Student: The target is the small ribosomal subunit protein bS6 from the Patescibacteria group, and the binder is a nanobody.

The target sequence is MAKEKWTYRLIFELDPSFKTEDCESVFDGIKFFGKGFGITFDKPESMGTKELAYEINGFNRAGFWVMRFLLDKKKSFDAFNVFLNREKKIIRYLILKI

The starting binder is EVQLVESGGGLVQAGGSLRLSCAASGSTVSDNPMGWYRQAPGKQRVVVASIINEDGILYSNSVKGRFTISRDNAKNTVYLQMNSLKPEDTAVYYCWLYNSSGRLYWGQGTQVTVSS

Predicted starting complex, target first:
């Protein structure tokens, strides 16, 4: 059977001082809005706290997180990017096709 | 405190129209993503429409072309215009608001019943 979906990674960076509840609220928002666009995310995985190559919004370090997802090859996630760009708790994000 | 009050539900024949309203208090509709989910009996709550801003409007495939989400910032209200209603649109419709702190608020829901 032909596959009709691509696998992606959403990598995003949060305030390294965030408590569990702050991080979980971001995860929940990503899942909620992604579901509205037909995106199903895997469980978030921490990549640890890392130094940034340059300061972003007053941060020199960030907590790095990854959530993998599947999306139909035909579908765009541009509207989902509107949510990600608006989310102030996200310092920076990147979506990579695997 | 954010409160959402839904109205406009009811019983309608297939092919008919309804307009749902969701009046918000404790937060502004212009600043926050809002939308509608619905839950049919025995099924999971699923997305109907979302409005993040003027460029971020999404509809589920089952309602695209028939339903229109909009907002009236002066009335602090979000609307769902539902046209060409089908029996499969029968559900409790829930308004939601996602505030700047990352909290999700839900209304109590309004029943829509579409008879054949």
């Amino acid at each position: 059977m032909a596959k009709e979906k691509w696998t992606y990674r959403l990598i995003f960076e949060l305030d390294p001082s965030f408590k569990t509840e702050d991080c979980e609220s971001v995860f929940d928002g990503i899942k909620f809005f992604g579901k509205g666009f037909g995106i199903t995310f895997d469980k978030p995985e921490s990549m640890g706290t890392k130094e940034l190559a340059y300061e972003i919004n007053g941060f020199n370090r960030a907590g790095f997180w990854v959530m993998r997802f599947l999306l139909d090859k035909k579908k765009s996630f541009d509207a989902f990017n509107v949510f990600l760009n608006r989310e102030k708790k996200i310092i920076r994000y990147l979506i990579l096709k695997i | 405190e954010v409160q959402l009050v839904e109205s406009g539900g009811g019983l309608v024949q297939a092919g008919g129209s309804l307009r749902l309203s969701c009046a918000a208090s404790g937060s502004t509709v212009s600043d926050n993503p809002m939308g509608w989910y619905r839950q049919a009996p025995g099924k999971q709550r699923v997305v109907v429409a979302s409005i993040i801003n003027e460029d971020g409007i999404l509809y589920s495939n089952s309602v695209k072309g028939r339903f229109t989400i909009s907002r009236d910032n002066a009335k602090n209200t979000v609307y769902l215009q539902m046209n060409s209603l089908k029996p499969e649109d029968t559900a409790v419709y829930y308004c939601w608001l996602y505030n700047s702190s990352g909290r999700l608020y839900w209304g109590q829901g309004t029943q829509v019943t579409v008879s054949s």

Where do they meet?

Tutor: On a largely helical surface, where the target's F32, F33, F37 and F83 form a hydrophobic patch beside its charged R86, E87, K88 and K89. Numbering is sequential along each chain, with no antibody scheme. All structures and outcomes here are computed, so treat them as informed guesses rather than measurements.

Student: Binder I52, in CDR2, rests against target F33, F37, V82 and F83, while G56 in CDR2 and S100 in CDR3 have no steady partner. Could I52L, G56Y and S100H give a tighter hold?

Tutor: No, the predicted hold is looser. No reliable pose emerges, so contacts cannot say which edit is responsible.

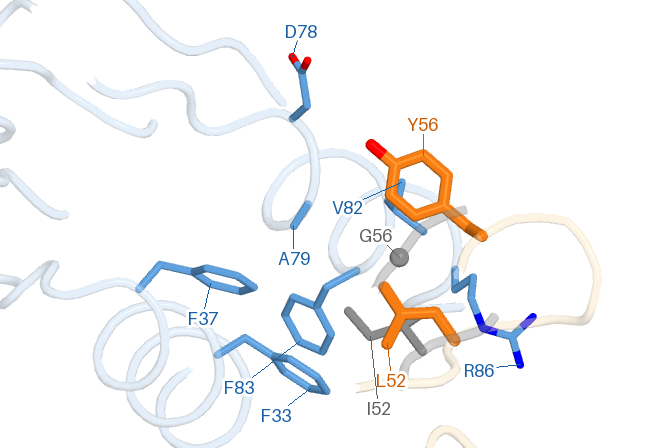
I52L and G56Y near target F37, V82 and F83, with old side chains gray, new ones orange and target residues blue. The close-ups each come from a single predicted structure, whose polar contacts are dashed; only those that persist from model to model count as bonds in the text.

Student: Binder L104, in CDR3, leans on target F32. Would you expect L104N to help engagement?

Tutor: No, it should hinder engagement. The pose is uncertain, but a polar amide is probably poor cover for an aromatic ring.

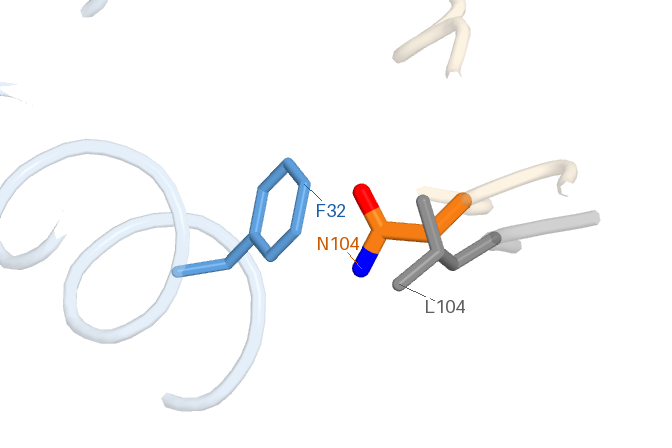
L104N beside target F32.

Student: Do I52L and S100H alone improve affinity, replacing the isoleucine on the hydrophobic patch and the unengaged serine?

Tutor: No, predicted affinity drops, with no dependable pose. The loss doesn't require G56Y, but these two edits remain entangled.

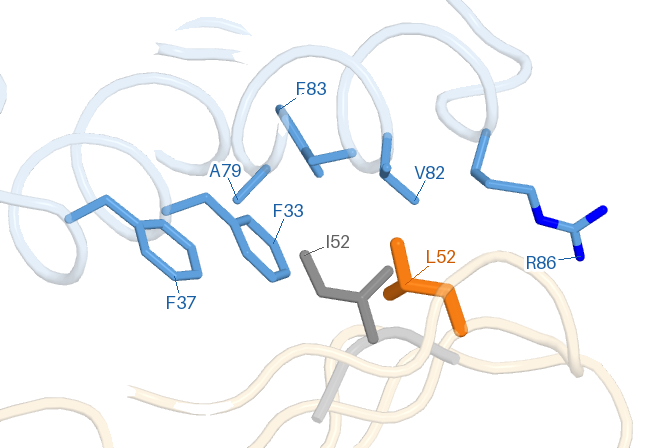
I52L among target F33, F37, V82 and F83.

Student: Binder L58, in CDR2, touches target F37. How does L58N affect recognition?

Tutor: Recognition is expected to suffer. The placement is unclear, though this design may depend on leucine's greasy contact.

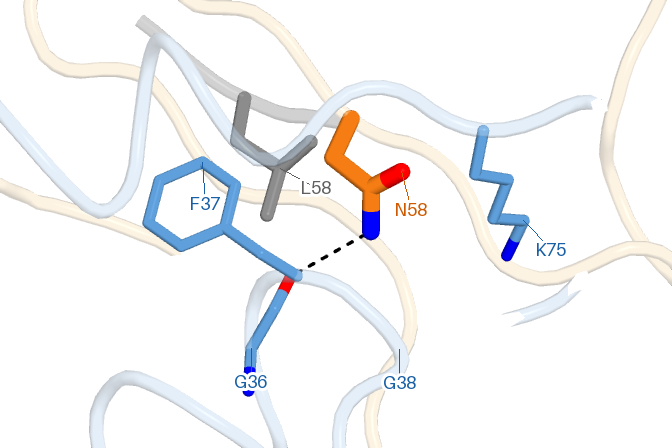
L58N near target G36 and F37.

Student: How would binding shift with I52M, at the position facing target F33, F37, V82 and F83?

Tutor: It would likely weaken. There is no trustworthy pose, but flexible methionine may fill the space less snugly than a branched side chain.

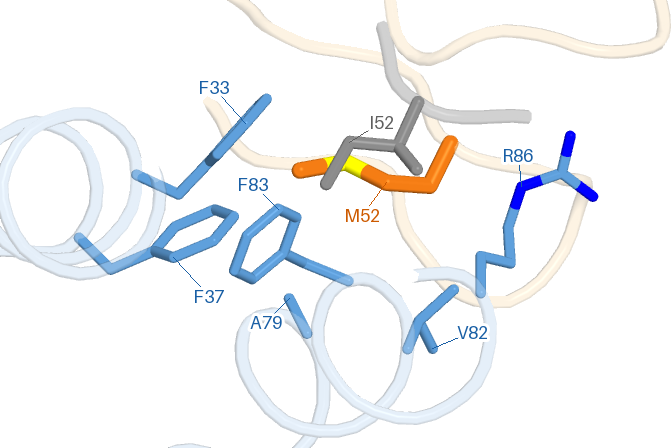
I52M among target F33, F37, V82 and F83.

Student: Binder P33, in CDR1, lies against target F33 and R86. Could P33G tighten the hold, together with I52M and L58F, both at positions touching target F37?

Tutor: No, a looser hold is predicted, and the binder finds no clear placement. Glycine gives up proline's rigidity and surface, but I52M is already unfavorable alone.

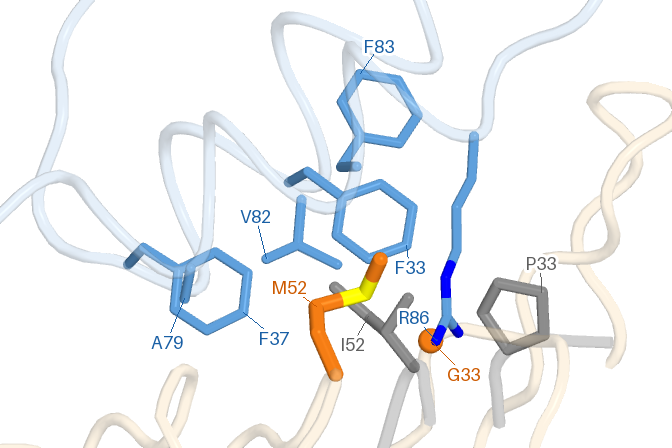
I52M and P33G near target F33, F37 and R86.

Student: Would P33F, L58N and S100H help engagement? They replace that same proline, the leucine on target F37 and the unengaged serine.

Tutor: No, they should hinder it. Without a reliable pose, the contacts offer no explanation.

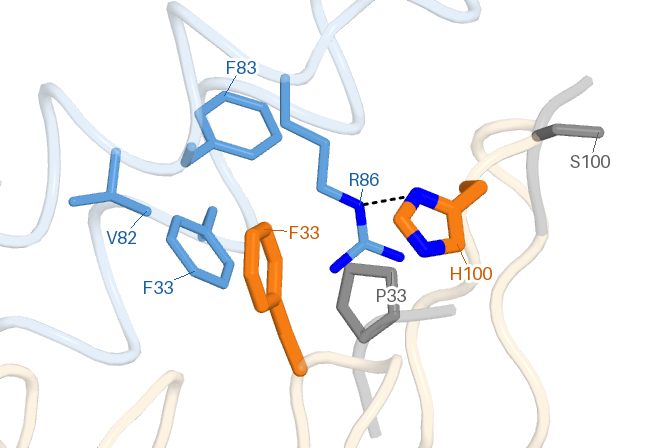
P33F and S100H with target F33, V82, F83 and R86.

Student: Can you tell me whether I52F improves affinity, given that the isoleucine already sits among the target's phenylalanines?

Tutor: Computed affinity drops. The pose is unresolved, although the ring may simply be too bulky here. The starting binder remains the working design.

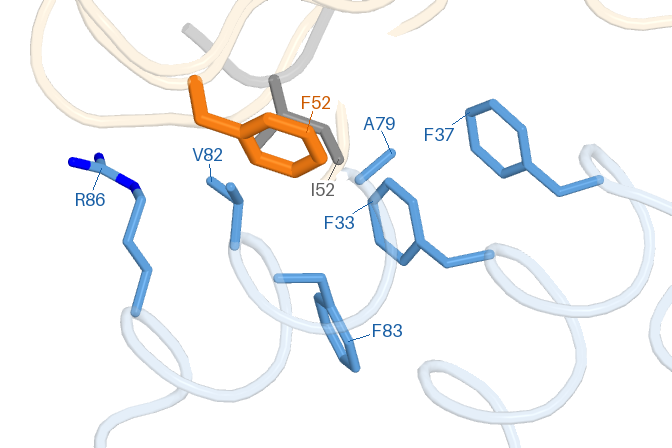
I52F among target F33, F37 and F83.

Student: Binder P33 meets target F33 and R86, L58 meets target F37, and G102 in CDR3 grazes target S25. What do P33F, L58N and G102S do to recognition?

Tutor: Predicted recognition improves, and this becomes the working design. Binder F33 contacts target F33, F83 and R86, while N58 still touches target F37. S102 rests on target S25, and both it and binder Y98 hydrogen-bond to target E87. Binder D31 loses its backbone bond to target R86, and I52 leaves target F33.

Aromatic packing and the new bonds plausibly outweigh those losses. Since P33F and L58N fare worse alongside S100H, either adding S102 or keeping S100 seems to matter.

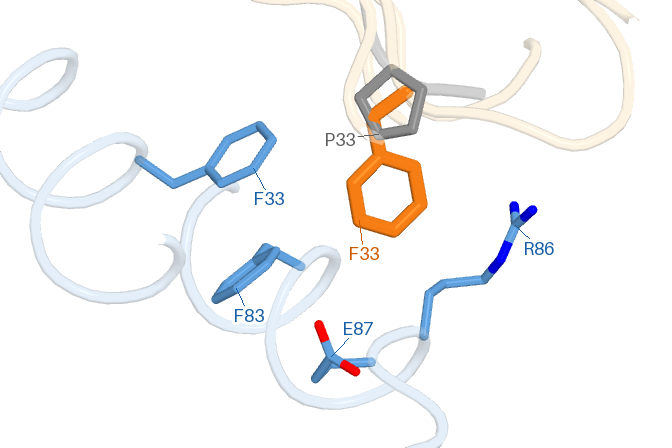
P33F with target F33, F83, R86 and E87.

Student: Binder G56 now brushes target V82, and W96 in CDR3 covers target F32 and F33. How would binding shift with G56Y and W96Y?

Tutor: It is predicted to strengthen greatly, so both edits are kept. Y56 spreads over target F37, D78, A79 and V82, while Y96 retains only target F32. Binder F33 trades target R86 for F32 and F37, and binder D31 regains its bond. Binder V47 and Y98 lose target G36 and F33, respectively.

A ring where there was no side chain probably buries more surface, though this variant cannot divide the credit between its edits.

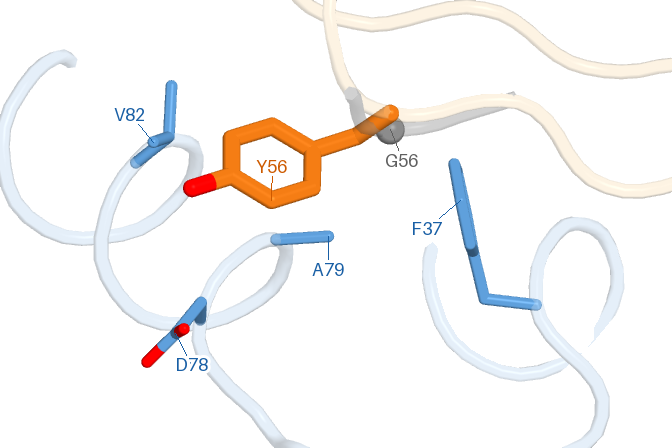
G56Y against target F37, D78, A79 and V82, with the old binder laid onto the new pose.

Student: Binder I52 now touches target F33, F37, A79, V82 and F83. Could I52L alone give a tighter hold?

Tutor: Yes, the modelled hold is tighter, and L52 joins the working design. It keeps all those partners except F33 and makes a backbone hydrogen bond to target R86, as binder D31 loses its own. Binder Y98 also settles against target E87.

Leucine's different branching may suit the remodelled interface. The earlier losing variants with I52L also carry S100H and have different neighbors, so they don't reveal its effect here.

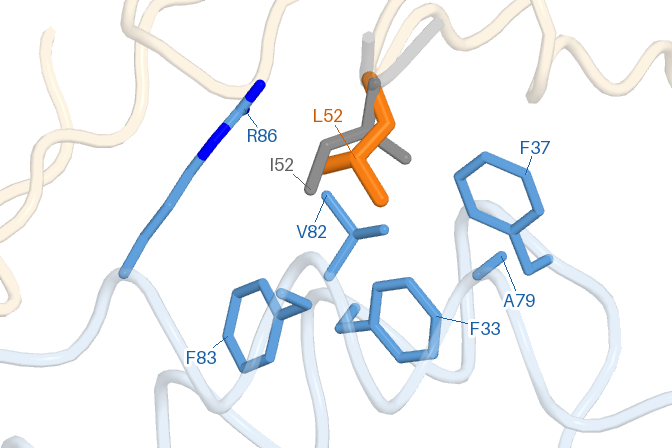
I52L among target F37, A79, V82, F83 and R86.

Student: Binder N58 bonds to the backbone of target G36 and touches F37. Binder Y98 contacts target G29 and F83 and bonds to E87. Would N58H and Y98I help engagement?

Tutor: No, they should hinder it severely. H58 touches target G36 and F37, and I98 moves to target F32, which binder F33 leaves. Both hydrogen bonds vanish, a likely cost, though neither edit is isolated.

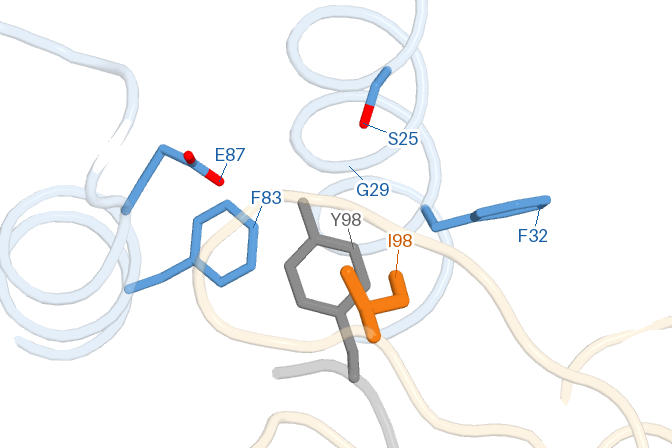
Y98I near target G29, F32, F83 and E87.

Student: Binder N53, in CDR2, only skims target V82 and R86, while N58 has that bond to target G36. Do N53K and N58D improve affinity?

Tutor: No, predicted affinity drops sharply. K53 gains a backbone bond to target R86 but brings its positive charge near target K88. D58 still touches target F37, yet both it and binder S50 lack the bonds to target G36, and nearby packing rearranges. Charge repulsion and aspartate's inability to donate a hydrogen bond could each contribute.

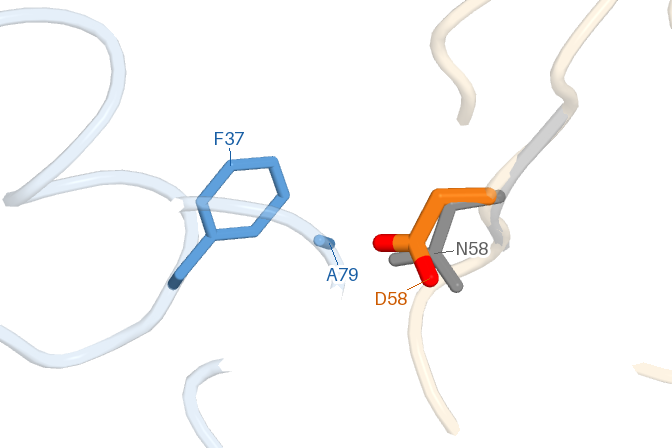
N58D near target F37 and A79, with the old binder laid onto the new pose.

Student: Binder L52 nestles against target F37, A79, V82 and F83, and S101 in CDR3 hardly reaches target K88 and K89. I wonder how L52Y and S101L affect recognition.

Tutor: It suffers badly in the prediction. Y52 contacts only target V82 and R86, hydrogen-bonding to the latter, and L101 meets target K88. Binder Y98 loses its grip on target E87. As with I52F, a ring may fit poorly at 52, although S101L could share the blame.

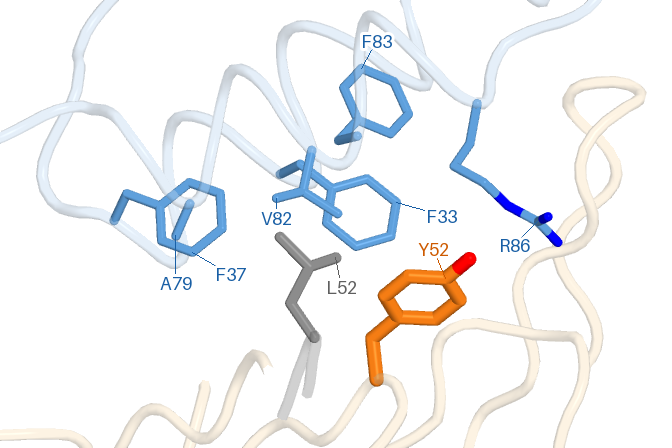
L52Y with target F37, V82, F83 and R86.

Student: Binder S50, in CDR2, lies against target G36 and F37 and bonds to G36's backbone, while Y98 spans target G29, F83 and E87. How would binding shift with S50D and Y98S?

Tutor: It would likely weaken a great deal, and no convincing pose remains. Burying a charge and removing a large ring are both plausible causes.

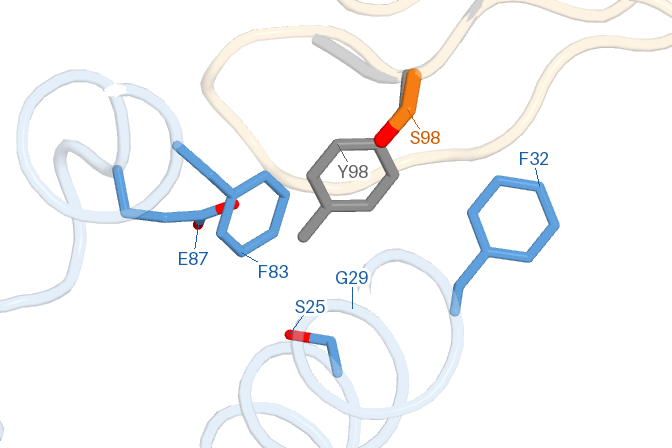
Y98S near target G29, F83 and E87, with the variant laid onto the earlier design's pose.

Student: Binder L104 still rests on target F32. Could L104I tighten the hold?

Tutor: No, the predicted hold stays similar, so the working design keeps leucine. I104 covers the same ring, which binder Y98 now also touches, while Y56 loses target F37. Together with L104N, this suggests that hydrophobic character matters more here than exact shape.

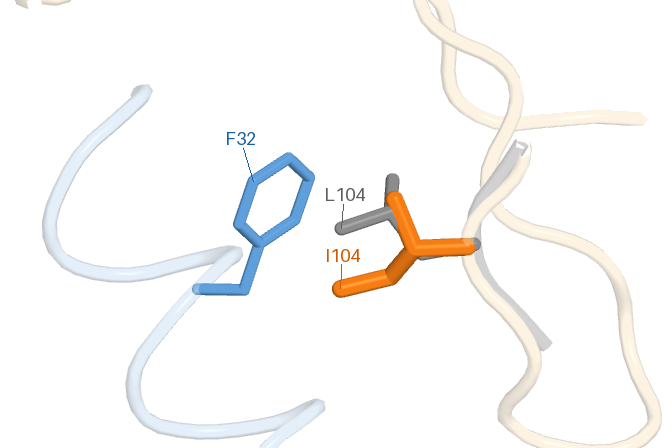
L104I beside target F32.

Student: Binder N32, in CDR1, makes only glancing contact with target R86. Would you expect N32D to help engagement?

Tutor: No, it should hinder it greatly. Despite their opposite charges, D32 scarcely reaches that arginine, and binder L52 loses its backbone bond to it. The contacts don't fully explain so large a loss.

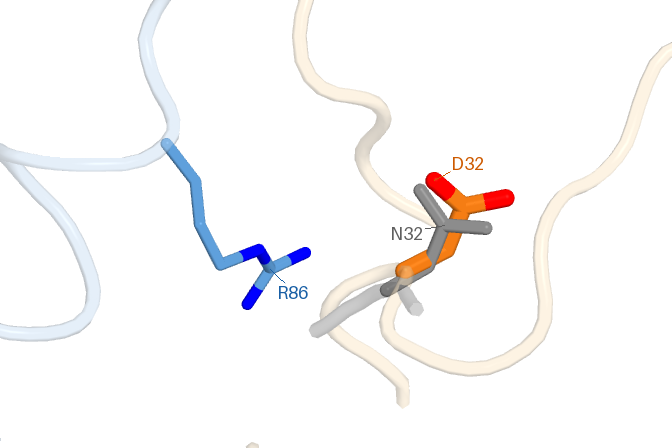
N32D near target R86.

Student: Binder Y56 covers target F37, D78, A79 and V82. Does Y56I improve affinity?

Tutor: No, computed affinity falls steeply. I56 loses target D78 while keeping the others, so tyrosine's reach and broad face probably matter beyond mere greasiness.

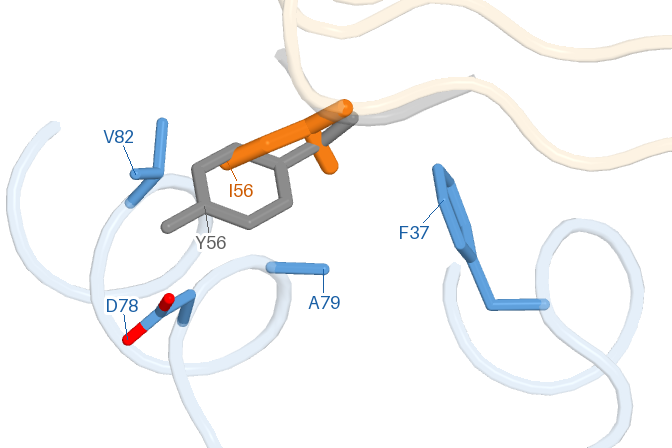
Y56I with target F37, D78, A79 and V82.

Student: Which design comes out best overall?

Tutor: The one carrying P33F, I52L, G56Y, L58N, W96Y and G102S. It is predicted to bind far better than the start, with a confidently modelled interface.

Its sequence is EVQLVESGGGLVQAGGSLRLSCAASGSTVSDNFMGWYRQAPGKQRVVVASILNEDYINYSNSVKGRFTISRDNAKNTVYLQMNSLKPEDTAVYYCYLYNSSSRLYWGQGTQVTVSS

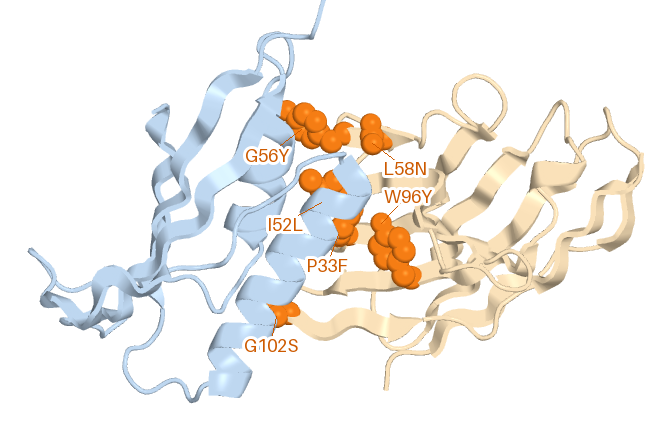
The whole final complex, with the target pale blue, the binder pale orange and side chains that differ from the start as orange spheres.

Student: So what does this target want from a binder?

Tutor: The predictions favor hydrophobic cover for its phenylalanines: an aromatic ring at binder position 33, a branched leucine at 52 and a broad tyrosine at 56. Binder Y96 and an aliphatic residue at 104 join framework Y37 and W106 around target F32.

Around that core, they favor neutral hydrogen-bonding groups. Binder S50 and N58 bond to the backbone of target G36, Y98 and S102 bond to target E87, and S100 pairs backbone to backbone with target K88.

They disfavor rings or methionine at binder position 52, a smaller side chain at 56, a polar amide at 104 and aspartate at 32. Less certainly, because those edits come in combinations, they argue against histidine at 100, replacing Y98, or placing charges at 50, 53 or 58.